# Side-chain preferences of a minibinder against a clostridial protein-glutamate methylesterase

The target, a protein-glutamate methylesterase from Clostridia or possibly one domain of it, has the sequence: MIGASTGGPKVLFELITKLPKDLEVPLLVVQHMPAGFTKAFAERLDKYSNLKVIEAKDGDKINSNVVYIAPGGFHMLVKSKQVKLDLSPQIHGVRPAVDKLFLSAAEEFGENNLAVILTGMGRDGAEGIKAIKLKGGITIAQDEATSTIFGMPKAAIETGCVDYVMPDYQIAEEIVKIVRGRS

The starting design is a 90-residue minibinder: DEDAALSLLLDVSDEVIVALVRGDEREVLRVARRHFGGFPNYDEAKTRVLRAYRREKARGVGFNYQEFLDELGSVVADAMRAARAAAEAQ

A model of the two together, with the target as the first chain:
Amino acid sequence: MIGASTGGPKVLFELITKLPKDLEVPLLVVQHMPAGFTKAFAERLDKYSNLKVIEAKDGDKINSNVVYIAPGGFHMLVKSKQVKLDLSPQIHGVRPAVDKLFLSAAEEFGENNLAVILTGMGRDGAEGIKAIKLKGGITIAQDEATSTIFGMPKAAIETGCVDYVMPDYQIAEEIVKIVRGRS
Amino acid sequence: DEDAALSLLLDVSDEVIVALVRGDEREVLRVARRHFGGFPNYDEAKTRVLRAYRREKARGVGFNYQEFLDELGSVVADAMRAARAAAEAQ
């Protein structure tokens, strides 16, 4: 799972397009973005990616080798191995929020989680990182040198629950390494 | 088209947010000219971007990120609409 904000679309583009077609896990992505733009973002990623990338719909089954982009204006949660969209109030001043995704994924998948926090302003994702780590998941934050705004990664690191801090250009390779090491 | 609107939104929002963090209002004006200067609604787009910047700067720690993003998305959508309307008028 991946959360991002300011500067995130560029990092996500380079990260997701580097992932192999046979990753054998799903990706769930929150990028802070207005409602009218997340479909176009998913389509752009899909065009250049080896994985299928879609804007998530309520009730979508979570399949391997598919990237699910949270639609602007909705929180995206994971429940019963499906995407659940809801209209509960904004948190951290945003909807979708990274924390909504990460907290629900921590409950749904337990230790079988890999969480990544990328560049962004604010603290969204810090509570989610803590929850993922407490369940035995692996946590990654983008480093300061490659972050457009070192806010969300800094907040995550300050929880003490981030396993790895690395530059954006290393994250795709590390995801593949971790995922394939678990199989 | 929607892809062009997405690129405009991403560039404008990143640049304005960086300017906001730095407290650099002059950069906000440069960003507005750089990205909207060729649009028929440039004056309105500039005013709205600057207003959104000033609102969030005045809030300090109470920054409403989604409200800011939604306003920028609306500015981009209106600019794309204005450009289309101008083309059809020819």

The site includes a helical stretch of the target bearing Phe37, Ala40, Phe41, Glu43 and Arg44, the segment from Ser5 to Lys10, and loops carrying Met33, Gly93, Val94, Met121 and Ile149. The binder meets it with helix 1, helix 4 and the loop preceding helix 4. All structures and binding outcomes here are computed rather than measured.

Each candidate is made from, and ranked against, the best design so far, called the baseline. Below, target residues are marked as such, and all others belong to the binder.

## Helix 1 and the target's helices

The first candidate carries Leu10Ile, replacing a leucine that rests against target Pro9. Its predicted effect on binding is favorable, and it becomes the baseline. Isoleucine keeps the proline contact, while Asp11 gains a salt bridge to target Lys10 and Val18 reaches target Ile149. The β-branched side chain may seat the helix better along its length.

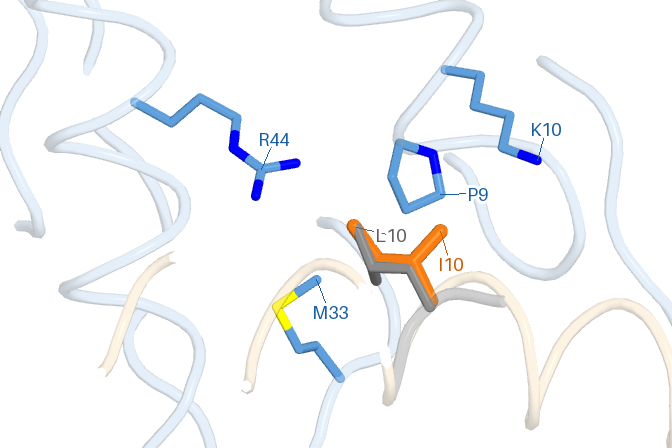
Leu10Ile, with the old side chain in gray, the new one in orange, and target Pro9, Lys10, Met33 and Arg44 in blue. Dashes in these pictures mark polar contacts in a single prediction; the text follows the consensus of the predictions, so the two can differ.

Asp3Tyr replaces an aspartate that holds target Arg44 through a salt bridge and a backbone hydrogen bond. With this edit, engagement is expected to be impaired, so Asp3 stays. Tyrosine merely leans on the arginine, which also loses its contacts with Leu6 and Ser7. The negative charge probably helps position it for those neighbors.

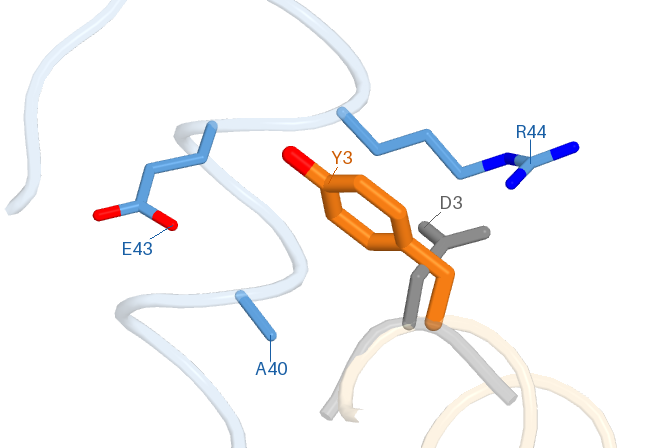
Asp3Tyr beside target Ala40, Glu43 and Arg44.

Leu6Val shortens a side chain nestled among target Met33, Phe37, Ala40, Phe41 and Arg44. Compared with the baseline, it is predicted to reduce affinity and is dropped. Valine touches only target Ala40 and Phe41, apparently lacking the reach to fill this largely hydrophobic patch.

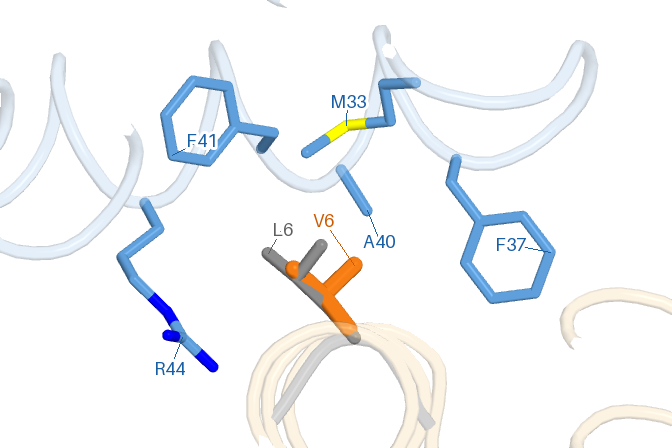
Leu6Val among target Met33, Phe37, Ala40, Phe41 and Arg44.

## The margins around helix 4

Asn64Ser alters a loop residue that only grazes target Gln90 and Gly93. Modelled binding stays about level, and the baseline stands. Serine makes no lasting contact, suggesting that little depends on this position in the present baseline.

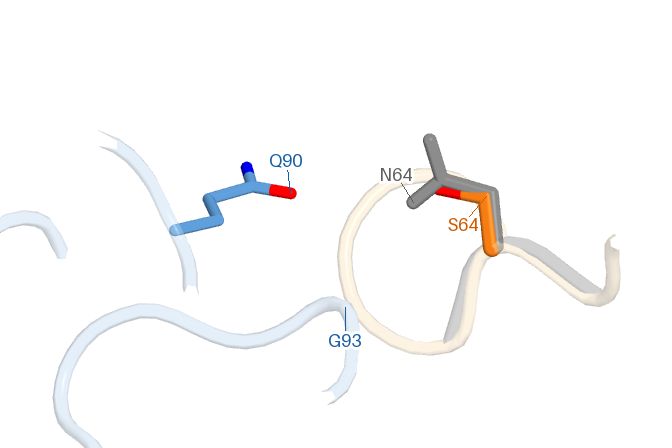
Asn64Ser near target Gln90 and Gly93.

Ala77Val enlarges a helix 4 residue that has no consistent partner on the target. The computed effect is essentially null, so Ala77 remains. Valine does reach target Phe37, but the added contact brings no evident benefit.

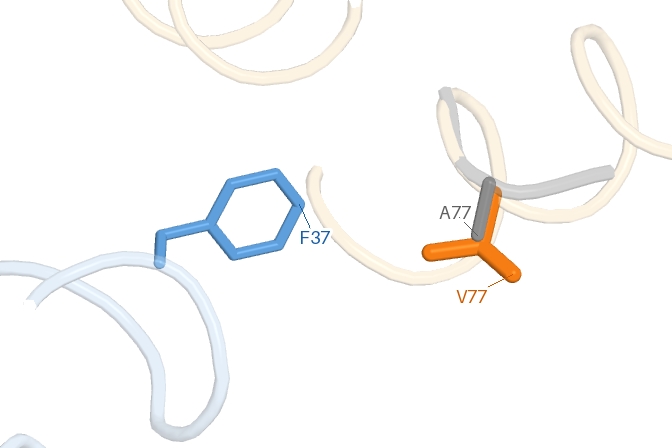
Ala77Val beside target Phe37.

## The amino-terminal end of helix 1

Asp3Glu lengthens the acidic side chain paired with target Arg44. Engagement is expected to be preserved, and the edit is not carried forward. Glutamate keeps both the salt bridge and the backbone hydrogen bond, which suggests that charge matters more here than exact length.

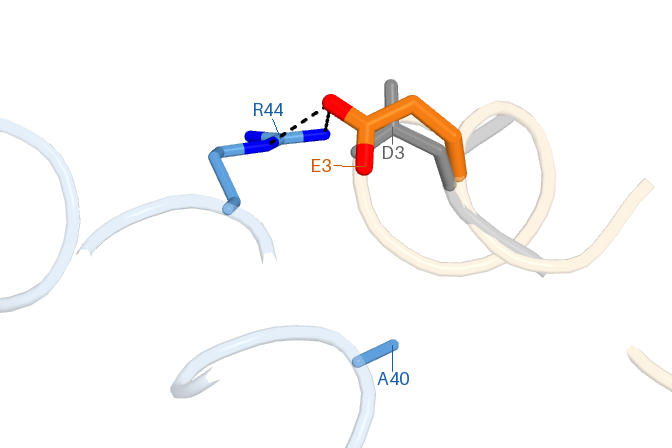
Asp3Glu with target Ala40 and Arg44.

Leu6Pro returns to the leucine lodged against target Met33, Phe37 and Phe41. It is predicted to reduce affinity sharply, and Leu6 is retained. No reliable bound arrangement emerges, so new contacts cannot be assigned. Proline lacks a backbone amide hydrogen and may distort the helix as well as vacate the patch.

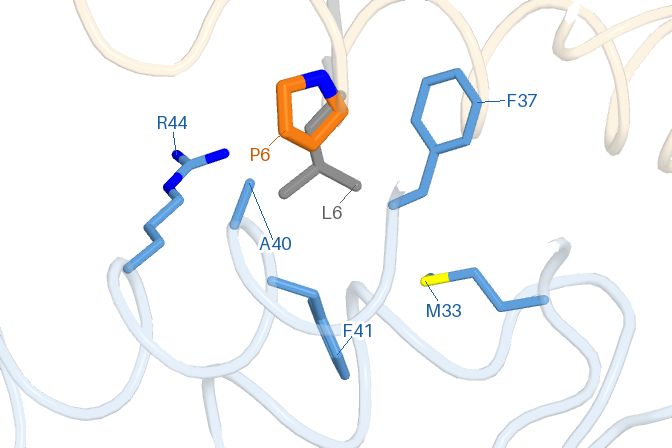
Leu6Pro with target Met33, Phe37, Ala40, Phe41 and Arg44.

Glu2Gln removes a negative charge lying close to target Glu43. Predicted binding hardly moves, leaving the baseline unchanged. Glutamine only brushes target Ala40 and Glu43, and any repulsion it relieves is probably weak at this end of the helix.

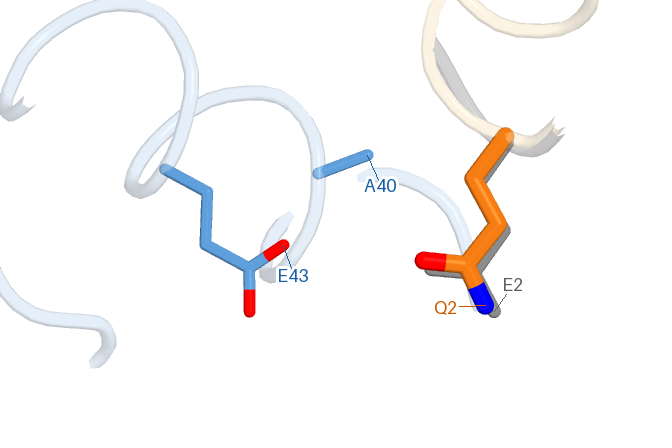
Glu2Gln near target Ala40 and Glu43.

## Contacts with the target's loops

Tyr65Gln replaces a helix 4 tyrosine that hydrogen-bonds to target Ser5 and Thr6 and lies against target His32, Val94 and Met121. The predicted effect is favorable, and this candidate becomes the baseline. Glutamine retains only the bond to target Ser5 and the contact with target Val94, so the contacts do not explain the gain.

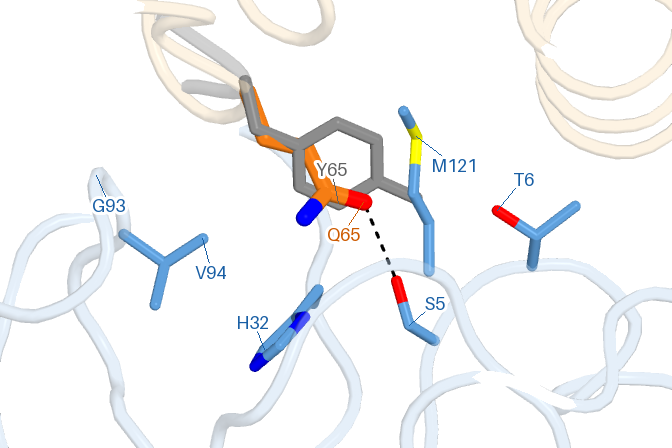
Tyr65Gln among target Ser5, Thr6, His32, Gly93, Val94 and Met121.

The next candidate combines Ile17Thr/Phe63Ala/Gln65Tyr. Beforehand, Ile17 touches target Thr6 and Met121, Phe63 also meets that methionine, and Gln65 engages target Ser5 and Val94. Engagement is expected to be greatly enhanced, and all three edits enter the baseline.

Thr17 keeps its predecessor's partners, while Ala63 only skims target Gly93. Tyr65 hydrogen-bonds to target Thr6, pairs backbones with target Gly93 and lies against target Val94 and Met121. Elsewhere, Val61 reaches target Met121, and Gln66 exchanges its contact with target Gln90 for a bond to the backbone of target Met33. Since Tyr65 simply restores an earlier residue, the smaller side chains at 17 and 63 may let the binder settle around the methionine, although neither edit is tested alone.

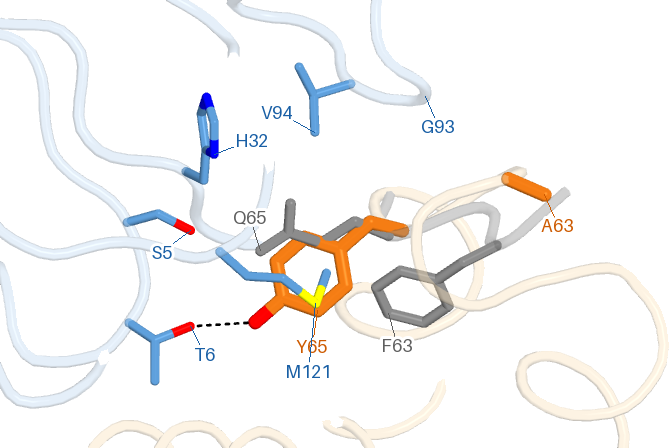
Gln65Tyr and Phe63Ala with target Ser5, Thr6, His32, Gly93, Val94 and Met121.

Asp3Asn/Ala63Ile/Gln66Val alters the acid paired with target Arg44, the alanine near target Gly93, and a glutamine bonded to the backbones of target Met33, Gly93 and Arg95. The combination is predicted to reduce affinity greatly and is set aside. Asn3 hydrogen-bonds to the arginine without a salt bridge, and Ile63 contacts target Met121. Val66 rests against target Gln90, Val94 and Arg95 but bonds only to target Gly93. Lost polar interactions and renewed bulk at 63 could each contribute.

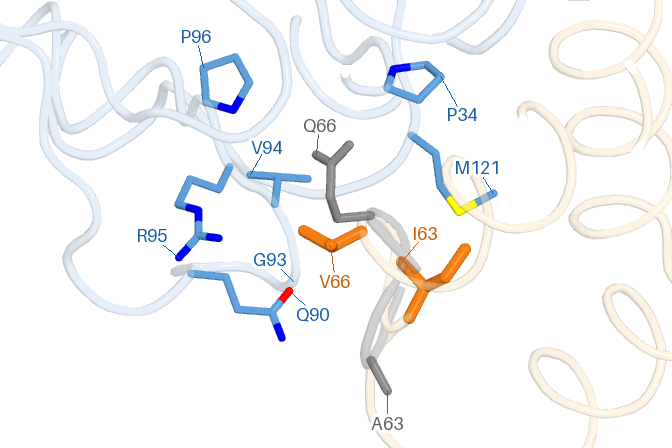
Gln66Val and Ala63Ile with target Gln90, Gly93, Val94, Arg95 and Met121.

Ala5Ile/Ile10Val/Gln66Leu changes the same glutamine, an alanine at the fringe of target Phe37, and the isoleucine on target Pro9. Modelled binding goes down, and the baseline holds. Ile5 now meets the phenylalanine and Val10 keeps the proline. Leu66 touches target Gln90 and keeps the backbone bond to target Gly93, but loses those to target Met33 and Arg95. That loss is a plausible cause, though it is not isolated.

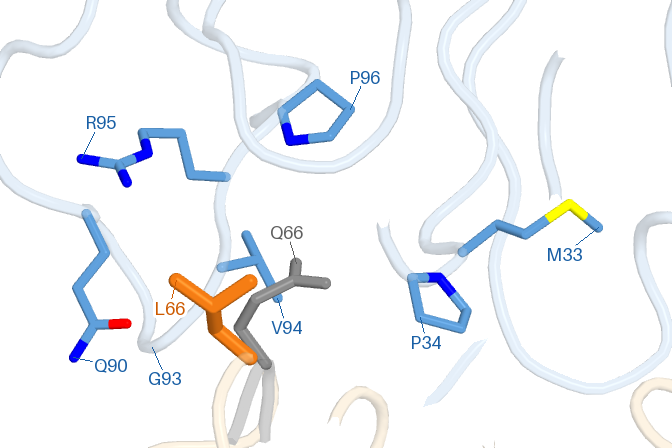
Gln66Leu among target Met33, Gln90, Gly93, Val94 and Arg95.

## Along the face of helix 1

In Ser7Asp/Asp14Ser/Val76Leu, the original serine hydrogen-bonds to target Arg44, the aspartate touches target Thr6 and bonds to the backbone of target Gly7, and the helix 4 valine meets target Phe37. The computed effect is unfavorable, and none of the edits is kept. Asp7 forms a salt bridge with the arginine and Leu76 stays on the phenylalanine, but Ser14 only glances off target Thr148. Losing the Asp14 contacts may outweigh the new charge pair, although the effects cannot be separated.

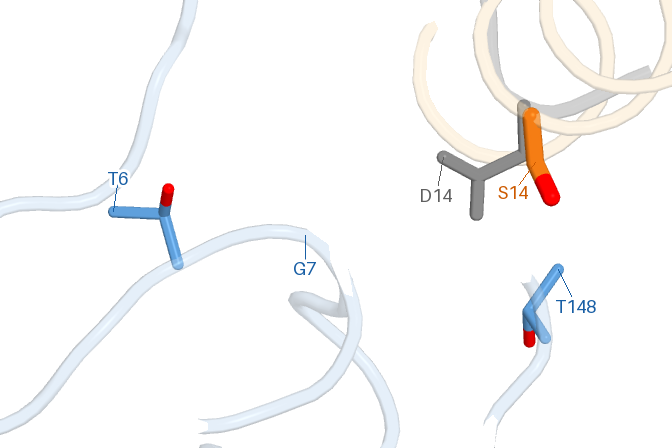
Asp14Ser with target Thr6, Gly7 and Thr148.

Ser7Tyr puts an aromatic ring in place of the small hydroxyl side chain bonded to target Arg44. Engagement is expected to be severely impaired, so Ser7 stays. Tyrosine still bonds to the arginine and lies against both it and target Phe13. However, Asp3 loses its backbone bond to the arginine, and Leu6 parts from target Met33 and Phe37, as though the ring wedges the helix away.

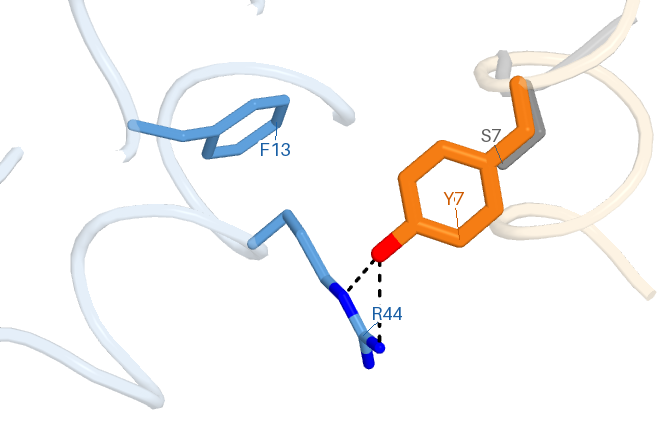
Ser7Tyr beside target Phe13 and Arg44.

Thr17Phe enlarges the residue touching target Thr6 and Met121. Relative to the baseline, it is predicted to lower affinity substantially and is discarded. Phenylalanine keeps both partners, but Val21 and Val61 lose the methionine and Val18 loses target Ile149. Crowding seems likely, and new contacts from Val21, Tyr65 and Gln66, to target Ile149, His32 and Gln90 respectively, do not compensate.

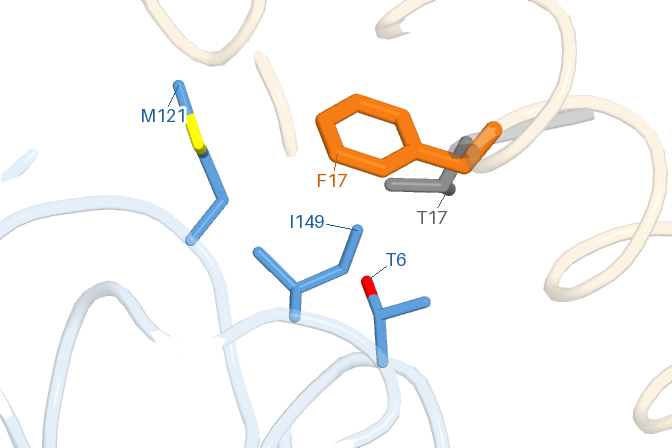
Thr17Phe with target Thr6, Met121 and Ile149.

Leu9Pro replaces a leucine spanning target Pro34 and Phe37. Predicted binding falls steeply, and Leu9 remains. Proline holds only the phenylalanine, Asp3 loses its backbone bond to target Arg44, and Leu6 loses target Met33. Glu2 also moves away from target Glu43, consistent with distortion of the start of the helix.

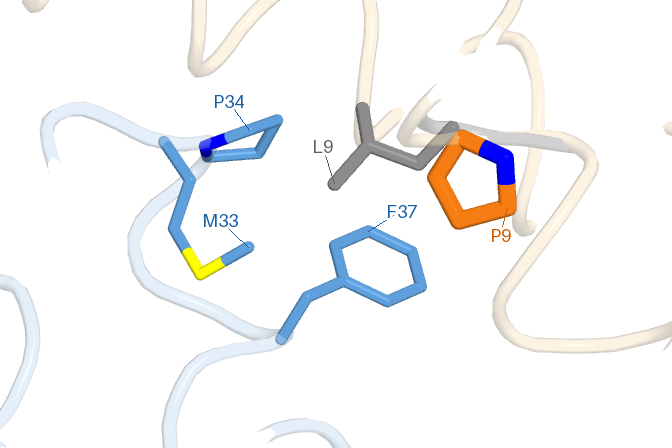
Leu9Pro near target Met33, Pro34 and Phe37.

## The loop preceding helix 4

Val61Tyr changes a loop valine resting on target Met121. Its predicted effect is unfavorable, so Val61 is kept. Tyrosine maintains that contact, but Asn64 loses a hydrogen bond that it makes to target Gln90 in this baseline, perhaps because the larger ring shifts the loop.

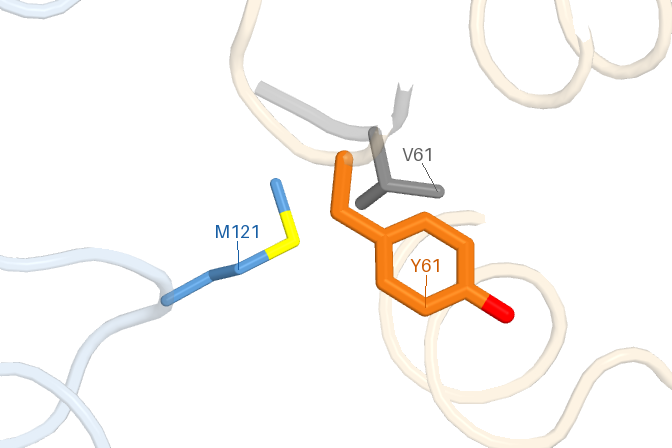
Val61Tyr beside target Met121.

## The interface as a whole

The best design overall differs from the start by Leu10Ile/Ile17Thr/Phe63Ala. It ranks far above the start in predicted binding, and its interface is modelled with confidence.

Its sequence is: DEDAALSLLIDVSDEVTVALVRGDEREVLRVARRHFGGFPNYDEAKTRVLRAYRREKARGVGANYQEFLDELGSVVADAMRAARAAAEAQ

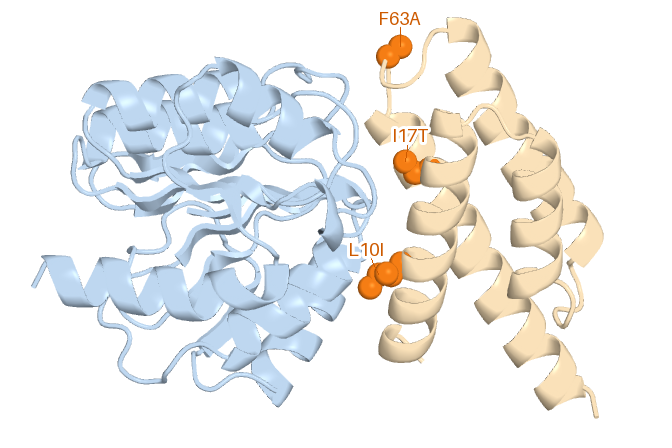
The final complex, with the target in pale blue, the binder in pale orange and side chains that differ from the start as orange spheres.

On helix 1, the predictions favor an acid at position 3 and a small hydrogen-bonding residue at 7, both facing target Arg44. They favor leucines at 6 and 9 around target Phe37, and isoleucine at 10 against target Pro9. Around target Met121, they prefer compact residues, namely Val61 and the combination of Thr17 with Ala63.

Asp14 and Gln66, which bond to the target's backbone, appear worth keeping, though that evidence comes only from combined edits. Position 65 is less settled: glutamine outranks tyrosine alongside Ile17 and Phe63, but is untested in the final setting. The edits tried at 2, 64 and 77 make little difference. The predictions argue against proline at 6 or 9, a shortened side chain at 6, loss of the charge at 3, and aromatic bulk at 7, 17 or 61.